The target is CopZ from Actinomycetes, a chaperone that carries copper within the cell. The modelled site combines a helix, a neighbouring strand and a long C-terminal stretch of loop and short helices. The binder is an antibody Fv.

Target sequence: MAANEYQVTGMTCGHCEMSVREEVSEVPGVEEIQVSAQTGKLVVSGSGDIDEAKVLAAVEEAGYTAVRARRHHHQRGSRSPSTPTATGAERAPLTARA

Starting design: VH: QVQLQESGPGLVKPSETLSLTCTVSGGSISGQFYVWGWIRQPPGKGLEWIGSIGYSGSADYNPSLKSRVTISVDTSKNQFSLKMNSMTAADTAVYYCARAMAIRDDESRPQVDFVFQYWGQGTLVTVSS VL: QSALTQPPSVSGAPGQRVAISCTGSSANIGAGYAVHWYQQLPRTAPKLLIYGNKERPSGVPDRFSGSQSGTSASLVITGLQPEDEADYFCQSFDVSLIAEVFGTGTKVTVL

In silico complex, binder last:
């Protein structure tokens, strides 16, 4: 599953994150969305190609501005663990949660 | 802006089947990040989750109600529905439809939460002779 | 016998601080399921107020805050306003009931 990182400007508090999740969730190929208003980090993951221009447009629709982060293929564990991640709803049936 | 609206009869006789429909506007029911839920509230009491359905038609049900509940989705009409058999006076409640986003708080734990962000206005269903 | 228990009522004067507890167990909050909070104004549908224990969605004032510790959670309202008079419900998932569960509800009265 490929992860694509963006830097978002204009998110001033935590309530902005749900708006970004909603808009980015409509981008084809997106399966997980990690976003932090505190850091401005947006990570978008999926098993196929994800159109960068559509991600940028989705963030703009949410009211903010994003740029693709410079790609660094560096050490594992470079993610931000403090923010909720939107995920595929049918990957969590009751039996898997119980 | 996503909006949900319940429709169906307000009065159901004991032992009959309740049939409700939720119409979704301002957004597509086909989103993979959402489940579409039914929640009820008896007058003056708390909220009870009935069940939820995903875009593929896969449904989860409250085990306490599962034997008499069916939830379905019609993507061509942008709607999802509730059928509840064998209604009794105890089933008198306001019935809400709602959209929940699936969210995970911690990557080290695979627990997924469903957060009911958008709700319909609710429809009162009275079970009476 | 509710999986999530809340005080039936709390009250405060305008401008004061009130706190609402949500007491769960090792089967829900203690199992790592987050707590979400809903505000229900009289004769209206619930509205999402807090999700993921502490996150505020768009349009919710920062005088609302949430926290979680152990098997319990808390919603705090600072600077209480007359429009905050409502019922408040917590929500989580319970592995013993195998269900989404809502708290018993708390009526907030503004004096």
């Amino acid at each position: 599953m490929a992860a694509n990182e963006y830097q978002v400007t204009g998110m001033t508090c935590g309530h902005c994150e749900m708006s970004v999740r909603e808009e980015v969730s409509e981008v084809p190929g997106v399966e997980e969305i990690q976003v932090s208003a505190q850091t401005g980090k947006l990570v978008v993951s999926g098993s196929g190609d994800i159109d960068e221009a559509k991600v940028l447009a989705a963030v703009e629709e949410a009211g903010y501005t994003a740029v693709r982060a410079r790609r660094h293929h560096h050490q594992r564990g470079s993610r931000s663990p403090s923010t909720p991640t939107a995920t595929g709803a049918e990957r969590a049936p009751l039996t898997a949660r119980a | 802006q996503v909006q949900l609206q319940e429709s169906g009869p307000g009065l159901v006789k004991p032992s009959e089947t309740l049939s409700l429909t939720c119409t979704v506007s301002g957004g597509s029911i086909s989103g993979q990040f959402y489940v579409w839920g039914w929640i009820r509230q008896p007058p003056g009491k708390g909220l009870e989750w009935i069940g939820s359905i995903g875009y593929s038609g896969s449904a989860d049900y409250n085990p306490s109600l599962k034997s008499r509940v069916t939830i379905s989705v019609d993507t061509s009409k942008n709607q999802f529905s509730l059928k509840m058999n064998s209604m009794t006076a105890a089933d008198t409640a306001v019935y809400y439809c709602a959209r929940a986003m699936a969210i995970r708080d911690d990557e080290s734990r695979p627990q997924v939460d469903f957060v009911f962000q958008y709700w319909g206005q609710g429809t009162l269903v009275t079970v009476s002779s | 016998q509710s999986a999530l228990t809340q005080p039936p009522s709390v009250s405060g004067a305008p401008g004061q601080r009130v706190a609402i507890s949500c007491t769960g167990s090792s089967a829900n909050i203690g199992a790592g399921y987050a707590v979400h909070w809903y505000q229900q104004l009289p004769r209206t549908a619930p509205k999402l107020l807090i999700y993921g224990n502490k996150e505020r969605p768009s349009g919710v004032p920062d005088r609302f805050s949430g926290s979680q510790s152990g098997t319990s959670a808390s919603l705090v309202i600072t600077g209480l306003q007359p429009e905050d008079e409502a019922d408040y419900f917590c929500q989580s998932f319970d592995v013993s009931l195998i269900a989404e569960v809502f708290g018993t509800g708390t009526k907030v009265t503004v004096l």

Numbering is sequential along each chain. The prefixes H: and L: mark the heavy and light chains, and unprefixed residues belong to the target. Every structure and outcome is computed, with effects inferred by comparing predicted interfaces rather than by measurement. Each variant is compared with the template, the best design up to that point.

## Variant 1: H:Q32I and H:G54T

H:Q32, in CDR-H1, hydrogen-bonds to the backbone of V30 and pairs its own backbone with A89, while H:G54, in CDR-H2, only grazes E90. The variant is predicted to bind better and becomes the template.

H:I32 keeps the A89 pairing and trades the V30 bond for packing on E31. H:T54 packs and hydrogen-bonds against E90, although H:Y55 and H:S56 give up some contact there. A hydroxyl suits this carboxylate, but either mutation could account for the gain.

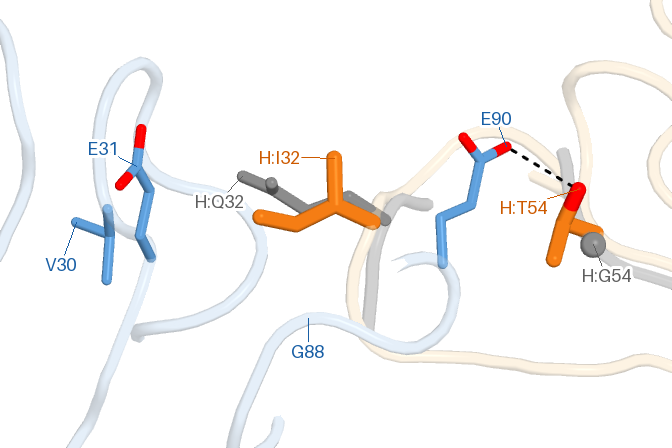
H:Q32I and H:G54T near V30, E31 and E90, with old side chains gray, new ones orange and target residues blue. The close-ups each come from a single predicted structure, whose polar contacts are dashed; the description keeps to bonds found in a majority of the models.

## Variant 2: H:R99K and H:I103V

In CDR-H3, H:R99 forms a salt bridge with E22 and H:I103 packs on P84. Bearing these mutations, the binder is expected to bind far less strongly.

No reliable complex emerges. Both changes are conservative, yet lysine offers fewer hydrogen bonds than arginine and valine has less reach than isoleucine. Either might matter.

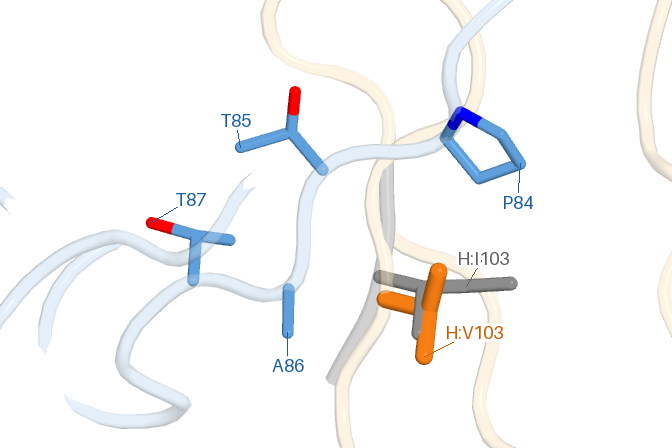
H:I103V beside P84, T85, A86 and T87.

## Variant 3: H:Y118G

H:Y118, at the end of CDR-H3, packs on E22 and hydrogen-bonds to it. Its replacement appears beneficial to predicted binding and is carried forward.

Glycine makes no lasting target contact, and the H:R99 salt bridge also disappears. However, H:Q117 now packs on E22 and L:S58 hydrogen-bonds to S19. Removing the ring may let neighbours settle against the helix, though the contacts explain the gain only in part.

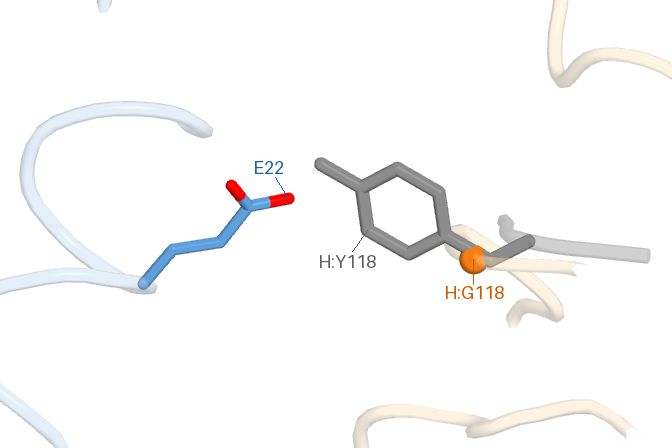
H:Y118G beside E22.

## Variant 4: L:P57M and L:I98L

L:P57, in CDR-L2, lightly brushes H15 and M18, and L:I98, in CDR-L3, packs on L94. Predicted affinity improves, and both mutations enter the template.

L:M57 packs on M18, L:L98 rests on A98 instead of L94, and the L:S58 bond to S19 is lost. A flexible, nonpolar side chain plausibly covers M18 better than proline does, but its contribution is not isolated.

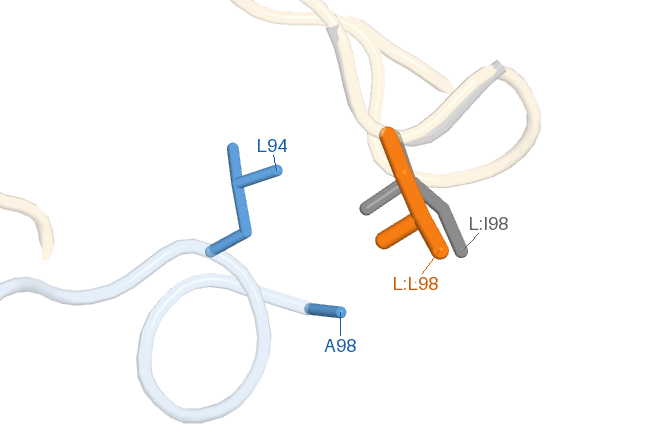
L:I98L near L94 and A98.

## Variant 5: H:T54F, H:M101D and H:I103Q

H:T54 bonds to E90. In CDR-H3, H:M101 lies against M18, R21, E22 and A86, and H:I103 against M18 and P84. Binding is computed to be far worse than the template's.

The variant cannot be placed with confidence. Phenylalanine removes the hydroxyl facing E90, aspartate brings negative charge toward E22, and glutamine makes a nonpolar contact polar. Each is a plausible cost.

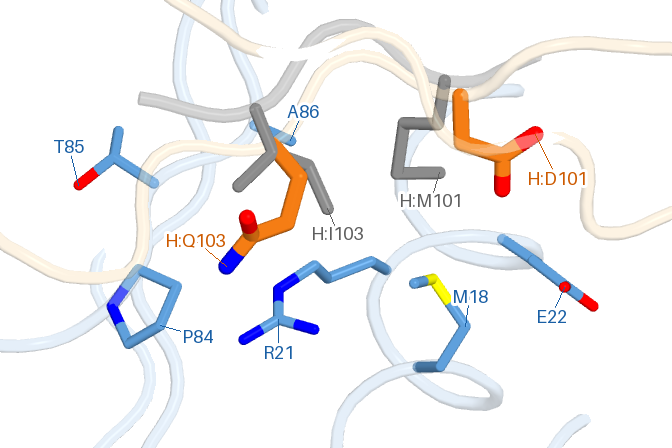
H:I103Q and H:M101D, superposed on the template's pose, near M18, R21, E22 and P84.

## Variant 6: H:M101F and H:G118Y

H:M101 sits between the helix and A86, while H:G118 has no steady partner. With these mutations, the binder is predicted to hold the target less strongly.

The restored tyrosine regains its E22 contacts, and H:F101 touches S25 in place of E22. H:Y34 gains a bond to E26 but stops packing on S25, H:Q117 stops packing on E22, and L:S58 loses its backbone bond to H15. The two rings may crowd the helix face.

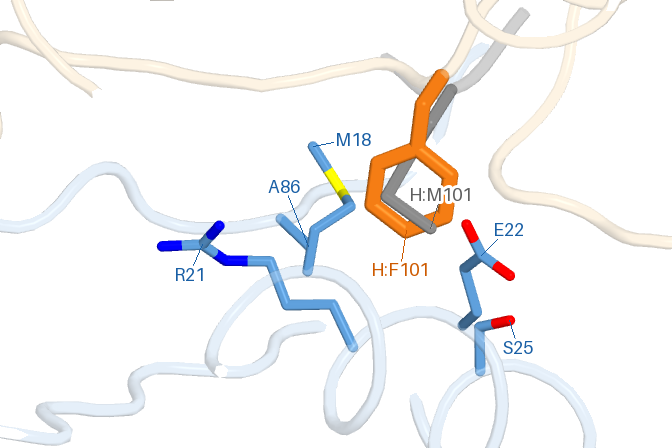
H:M101F among M18, R21, E22, S25 and A86.

## Variant 7: H:M101F

Here the methionine contacting M18, R21, E22 and A86 is replaced on its own. The mutation appears detrimental to modelled binding.

Phenylalanine again shifts from E22 to S25, and both H:Y34 and H:Q117 again lose packing, despite a new bond from H:D106 to T85. This mutation therefore suffices for a loss, probably because a rigid ring fits the space less well than a flexible chain.

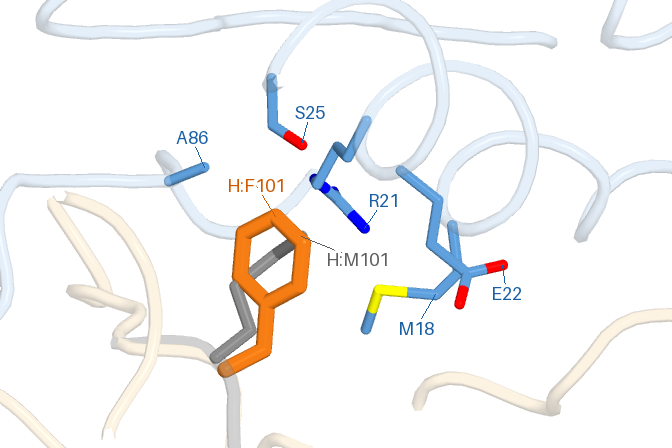
H:M101F alone, with M18, R21, E22, S25 and A86.

## Variant 8: L:E55S

L:E55, in CDR-L2, packs on P84 and lies near the like-charged E17. Predicted affinity stays about the same, and the template is retained.

Serine removes the charge but scarcely reaches P84, while H:D60 gains packing on P93. Relief of repulsion may offset the lost P84 contact, or neither may matter much.

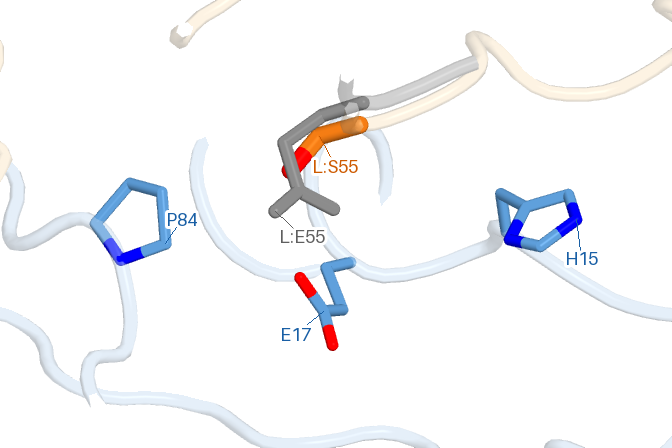
L:E55S near H15, E17 and P84.

## Variant 9: H:F33W, H:Y34D and H:Y55M

H:F33, in CDR-H1, nestles among S25, V30, E31, E32, I33, A86 and T87. H:Y34 packs and bonds against S25, and H:Y55 grazes E90. The variant is predicted to bind far worse.

The binder adopts a different pose. H:W33 lies on M18, R21, E22, R91 and A92, H:D34 hardly meets M18, and H:M55 has no stable contact. Tryptophan may be too large for the original pocket, though an aspartate facing the acidic helix could also contribute.

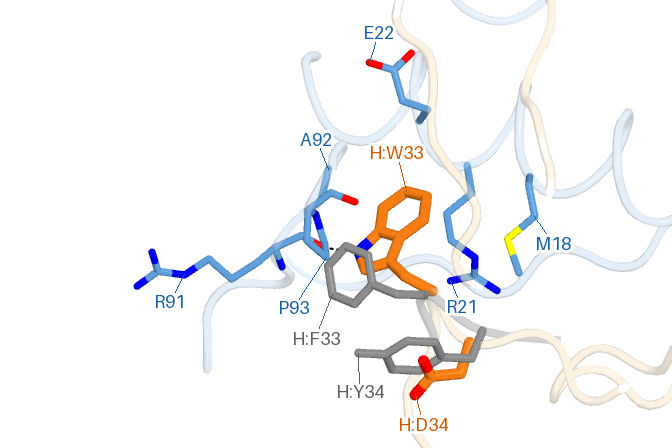
H:F33W and H:Y34D near M18, R21, E22, R91 and A92, with the template superposed on the variant's pose.

## Variant 10: H:D113E and L:Y33N

H:D113, in CDR-H3, only skims R97, whereas L:Y33, in CDR-L1, packs on it and bonds to its backbone. The binder carrying both mutations is expected to bind with essentially unchanged strength, so neither is kept.

H:E113 remains marginal, L:N33 loses contact, and H:Q1 gains a bond to E61. The tyrosine seems dispensable in this setting, perhaps because other residues also hold R97.

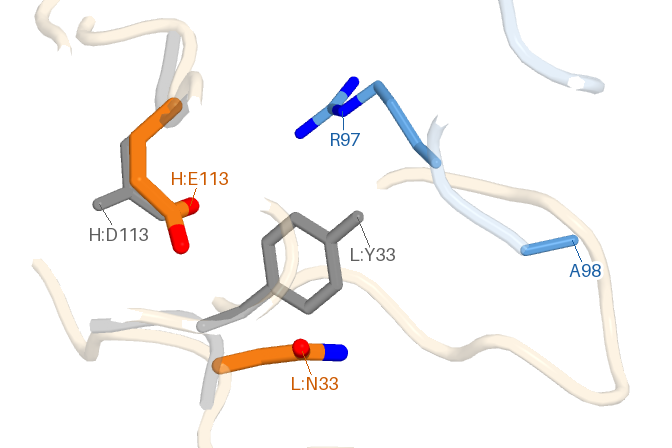
L:Y33N and H:D113E near R97 and A98.

## Variant 11: H:A102F and L:V95W

H:A102, in CDR-H3, pairs backbones with T87 and packs on T87 and A89. L:V95, in CDR-L3, rests on A98. The pair appears severely detrimental to predicted binding.

No dependable pose is found. Backbone pairing requires close approach, which a ring at H:102 could obstruct, but the bulky tryptophan may equally be responsible.

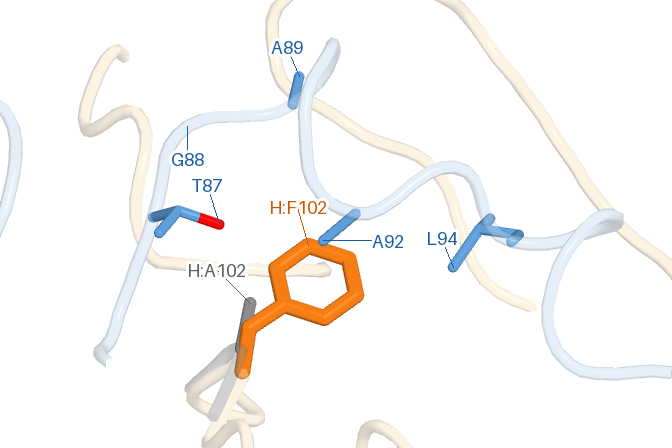
H:A102F near T87, G88, A89, A92 and L94.

## Variant 12: H:S58K and H:R104W

H:S58, in CDR-H2, lies at the edge of E90. H:R104, in CDR-H3, forms a salt bridge with E32 and pairs backbones with T85. Predicted affinity falls far below the template's.

H:K58 packs on E90 without forming a salt bridge. H:W104 keeps the backbone pairing and packs on T85 and T87, but the E32 bridge is gone, as is the H:V112 backbone bond to R97. Losing the charge pair is a likely cause, although it is not tested alone.

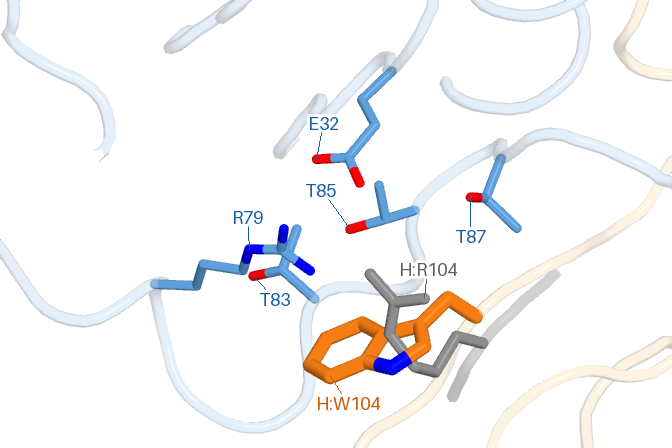
H:R104W near E32, R79, T85 and T87.

## Variant 13: H:D105P and H:V115R

Within CDR-H3, the backbone of H:D105 hydrogen-bonds to S82, and H:V115 makes glancing contact with M18. Binding is computed to be far worse.

The prediction gives no trustworthy arrangement. Proline restricts the loop and lacks an amide hydrogen, while arginine brings bulk and charge toward nonpolar M18. Either could disturb CDR-H3.

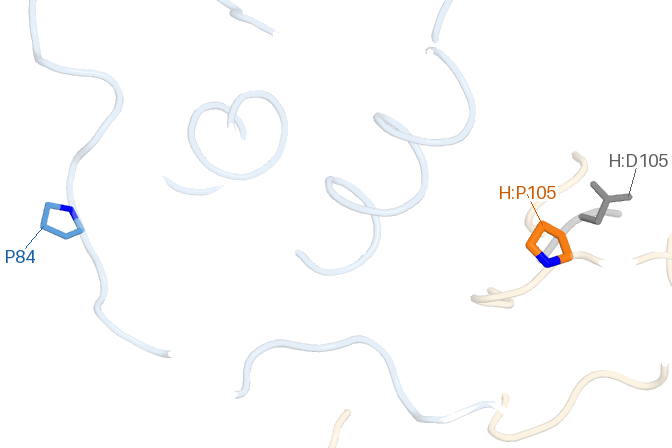
H:D105P near P84.

## Variant 14: H:Y34G, H:T54I and H:D60Q

H:Y34 bonds to S25 and H:T54 to E90, while H:D60, in CDR-H2, packs on L94 and bonds to its backbone. With these mutations, the binder is expected to bind much more weakly.

Its placement is uncertain. Three hydrogen-bonding side chains change at once, two of them losing their hydroxyls, so the cost may be cumulative.

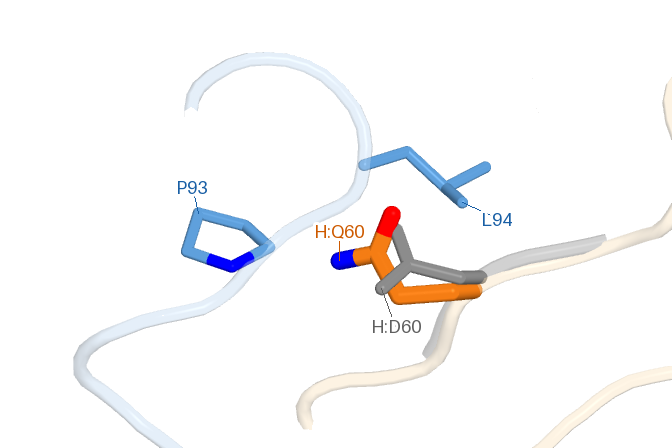
H:D60Q, superposed on the template's pose, near P93 and L94.

## Variant 15: H:F33H

H:F33 occupies the pocket between S25, the V30–I33 segment, A86 and T87. This single mutation appears strongly detrimental to modelled binding.

No credible pose remains. Histidine is also aromatic, but it is smaller and more polar. Together with the tryptophan-bearing variant, this suggests that the pocket prefers a nonpolar ring of phenylalanine's size.

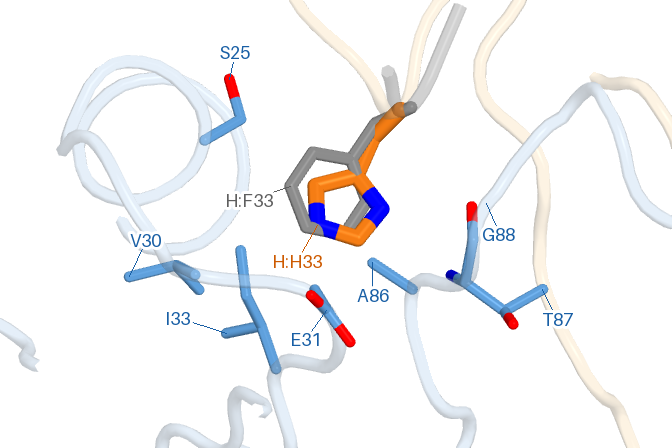
H:F33H, superposed on the template's pose, among S25, V30, E31, I33, A86 and T87.

## Variant 16: H:D106R, L:G52L and L:E55S

H:D106, in CDR-H3, grazes S82. In CDR-L2, L:G52 has no steady contact, and L:E55 packs on P84 near E17. Predicted affinity improves, and all three mutations are adopted.

L:L52 takes over the packing on P84 as L:S55 withdraws from the target. H:R106 only brushes P81 and S82, but H:E107 gains packing and a backbone bond at P81. Less favorably, H:R104 approaches the like-charged R79 and L:R56 leaves H15. Since L:E55S alone is neutral, the gain presumably needs at least one of the other mutations. Leucine may supply the P84 contact without bringing an acid near E17.

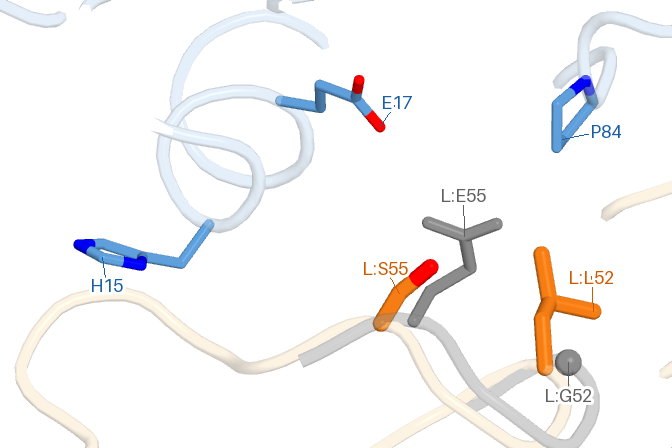
L:E55S and L:G52L near H15, E17 and P84.

## The resulting design

Variant 16 is the best design overall, with a confidently modelled interface and far better predicted binding than the start. It carries H:Q32I, H:G54T, H:D106R, H:Y118G, L:G52L, L:E55S, L:P57M and L:I98L.

Final design: VH: QVQLQESGPGLVKPSETLSLTCTVSGGSISGIFYVWGWIRQPPGKGLEWIGSITYSGSADYNPSLKSRVTISVDTSKNQFSLKMNSMTAADTAVYYCARAMAIRDRESRPQVDFVFQGWGQGTLVTVSS VL: QSALTQPPSVSGAPGQRVAISCTGSSANIGAGYAVHWYQQLPRTAPKLLIYLNKSRMSGVPDRFSGSQSGTSASLVITGLQPEDEADYFCQSFDVSLLAEVFGTGTKVTVL

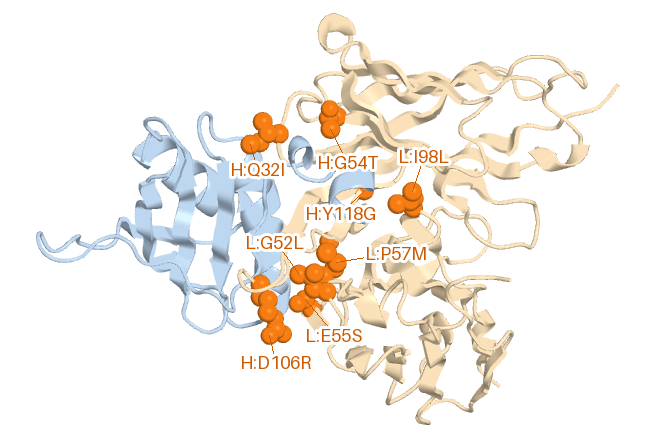
The final complex, with the target pale blue, the binder pale orange and side chains that differ from the start as orange spheres.

## What the target asks of a binder

The clearest preferences come from single mutations. The predictions favor phenylalanine at H:33, in the pocket beside the strand, and flexible methionine at H:101, against M18, R21 and E22. They also favor glycine over tyrosine at H:118, which leaves H:Q117 to engage E22.

Evidence from combined mutations is less specific. It supports a small residue at H:102 where the backbone pairs with T87, arginine at H:104 opposite E32, and hydroxyls at H:34 and H:54 for S25 and E90. Nonpolar side chains at L:52 and L:57 appear to suit P84 and M18. The salt bridges from H:E107 to R79 and L:E100 to R97, and the packing of H:F114 and L:F93 around R97, persist but remain untested.

The predictions argue against a polar ring at H:33 and added bulk at H:101. More tentatively, they disfavor large aromatics at H:33, H:102 and H:104, acids facing E22, and proline at H:105.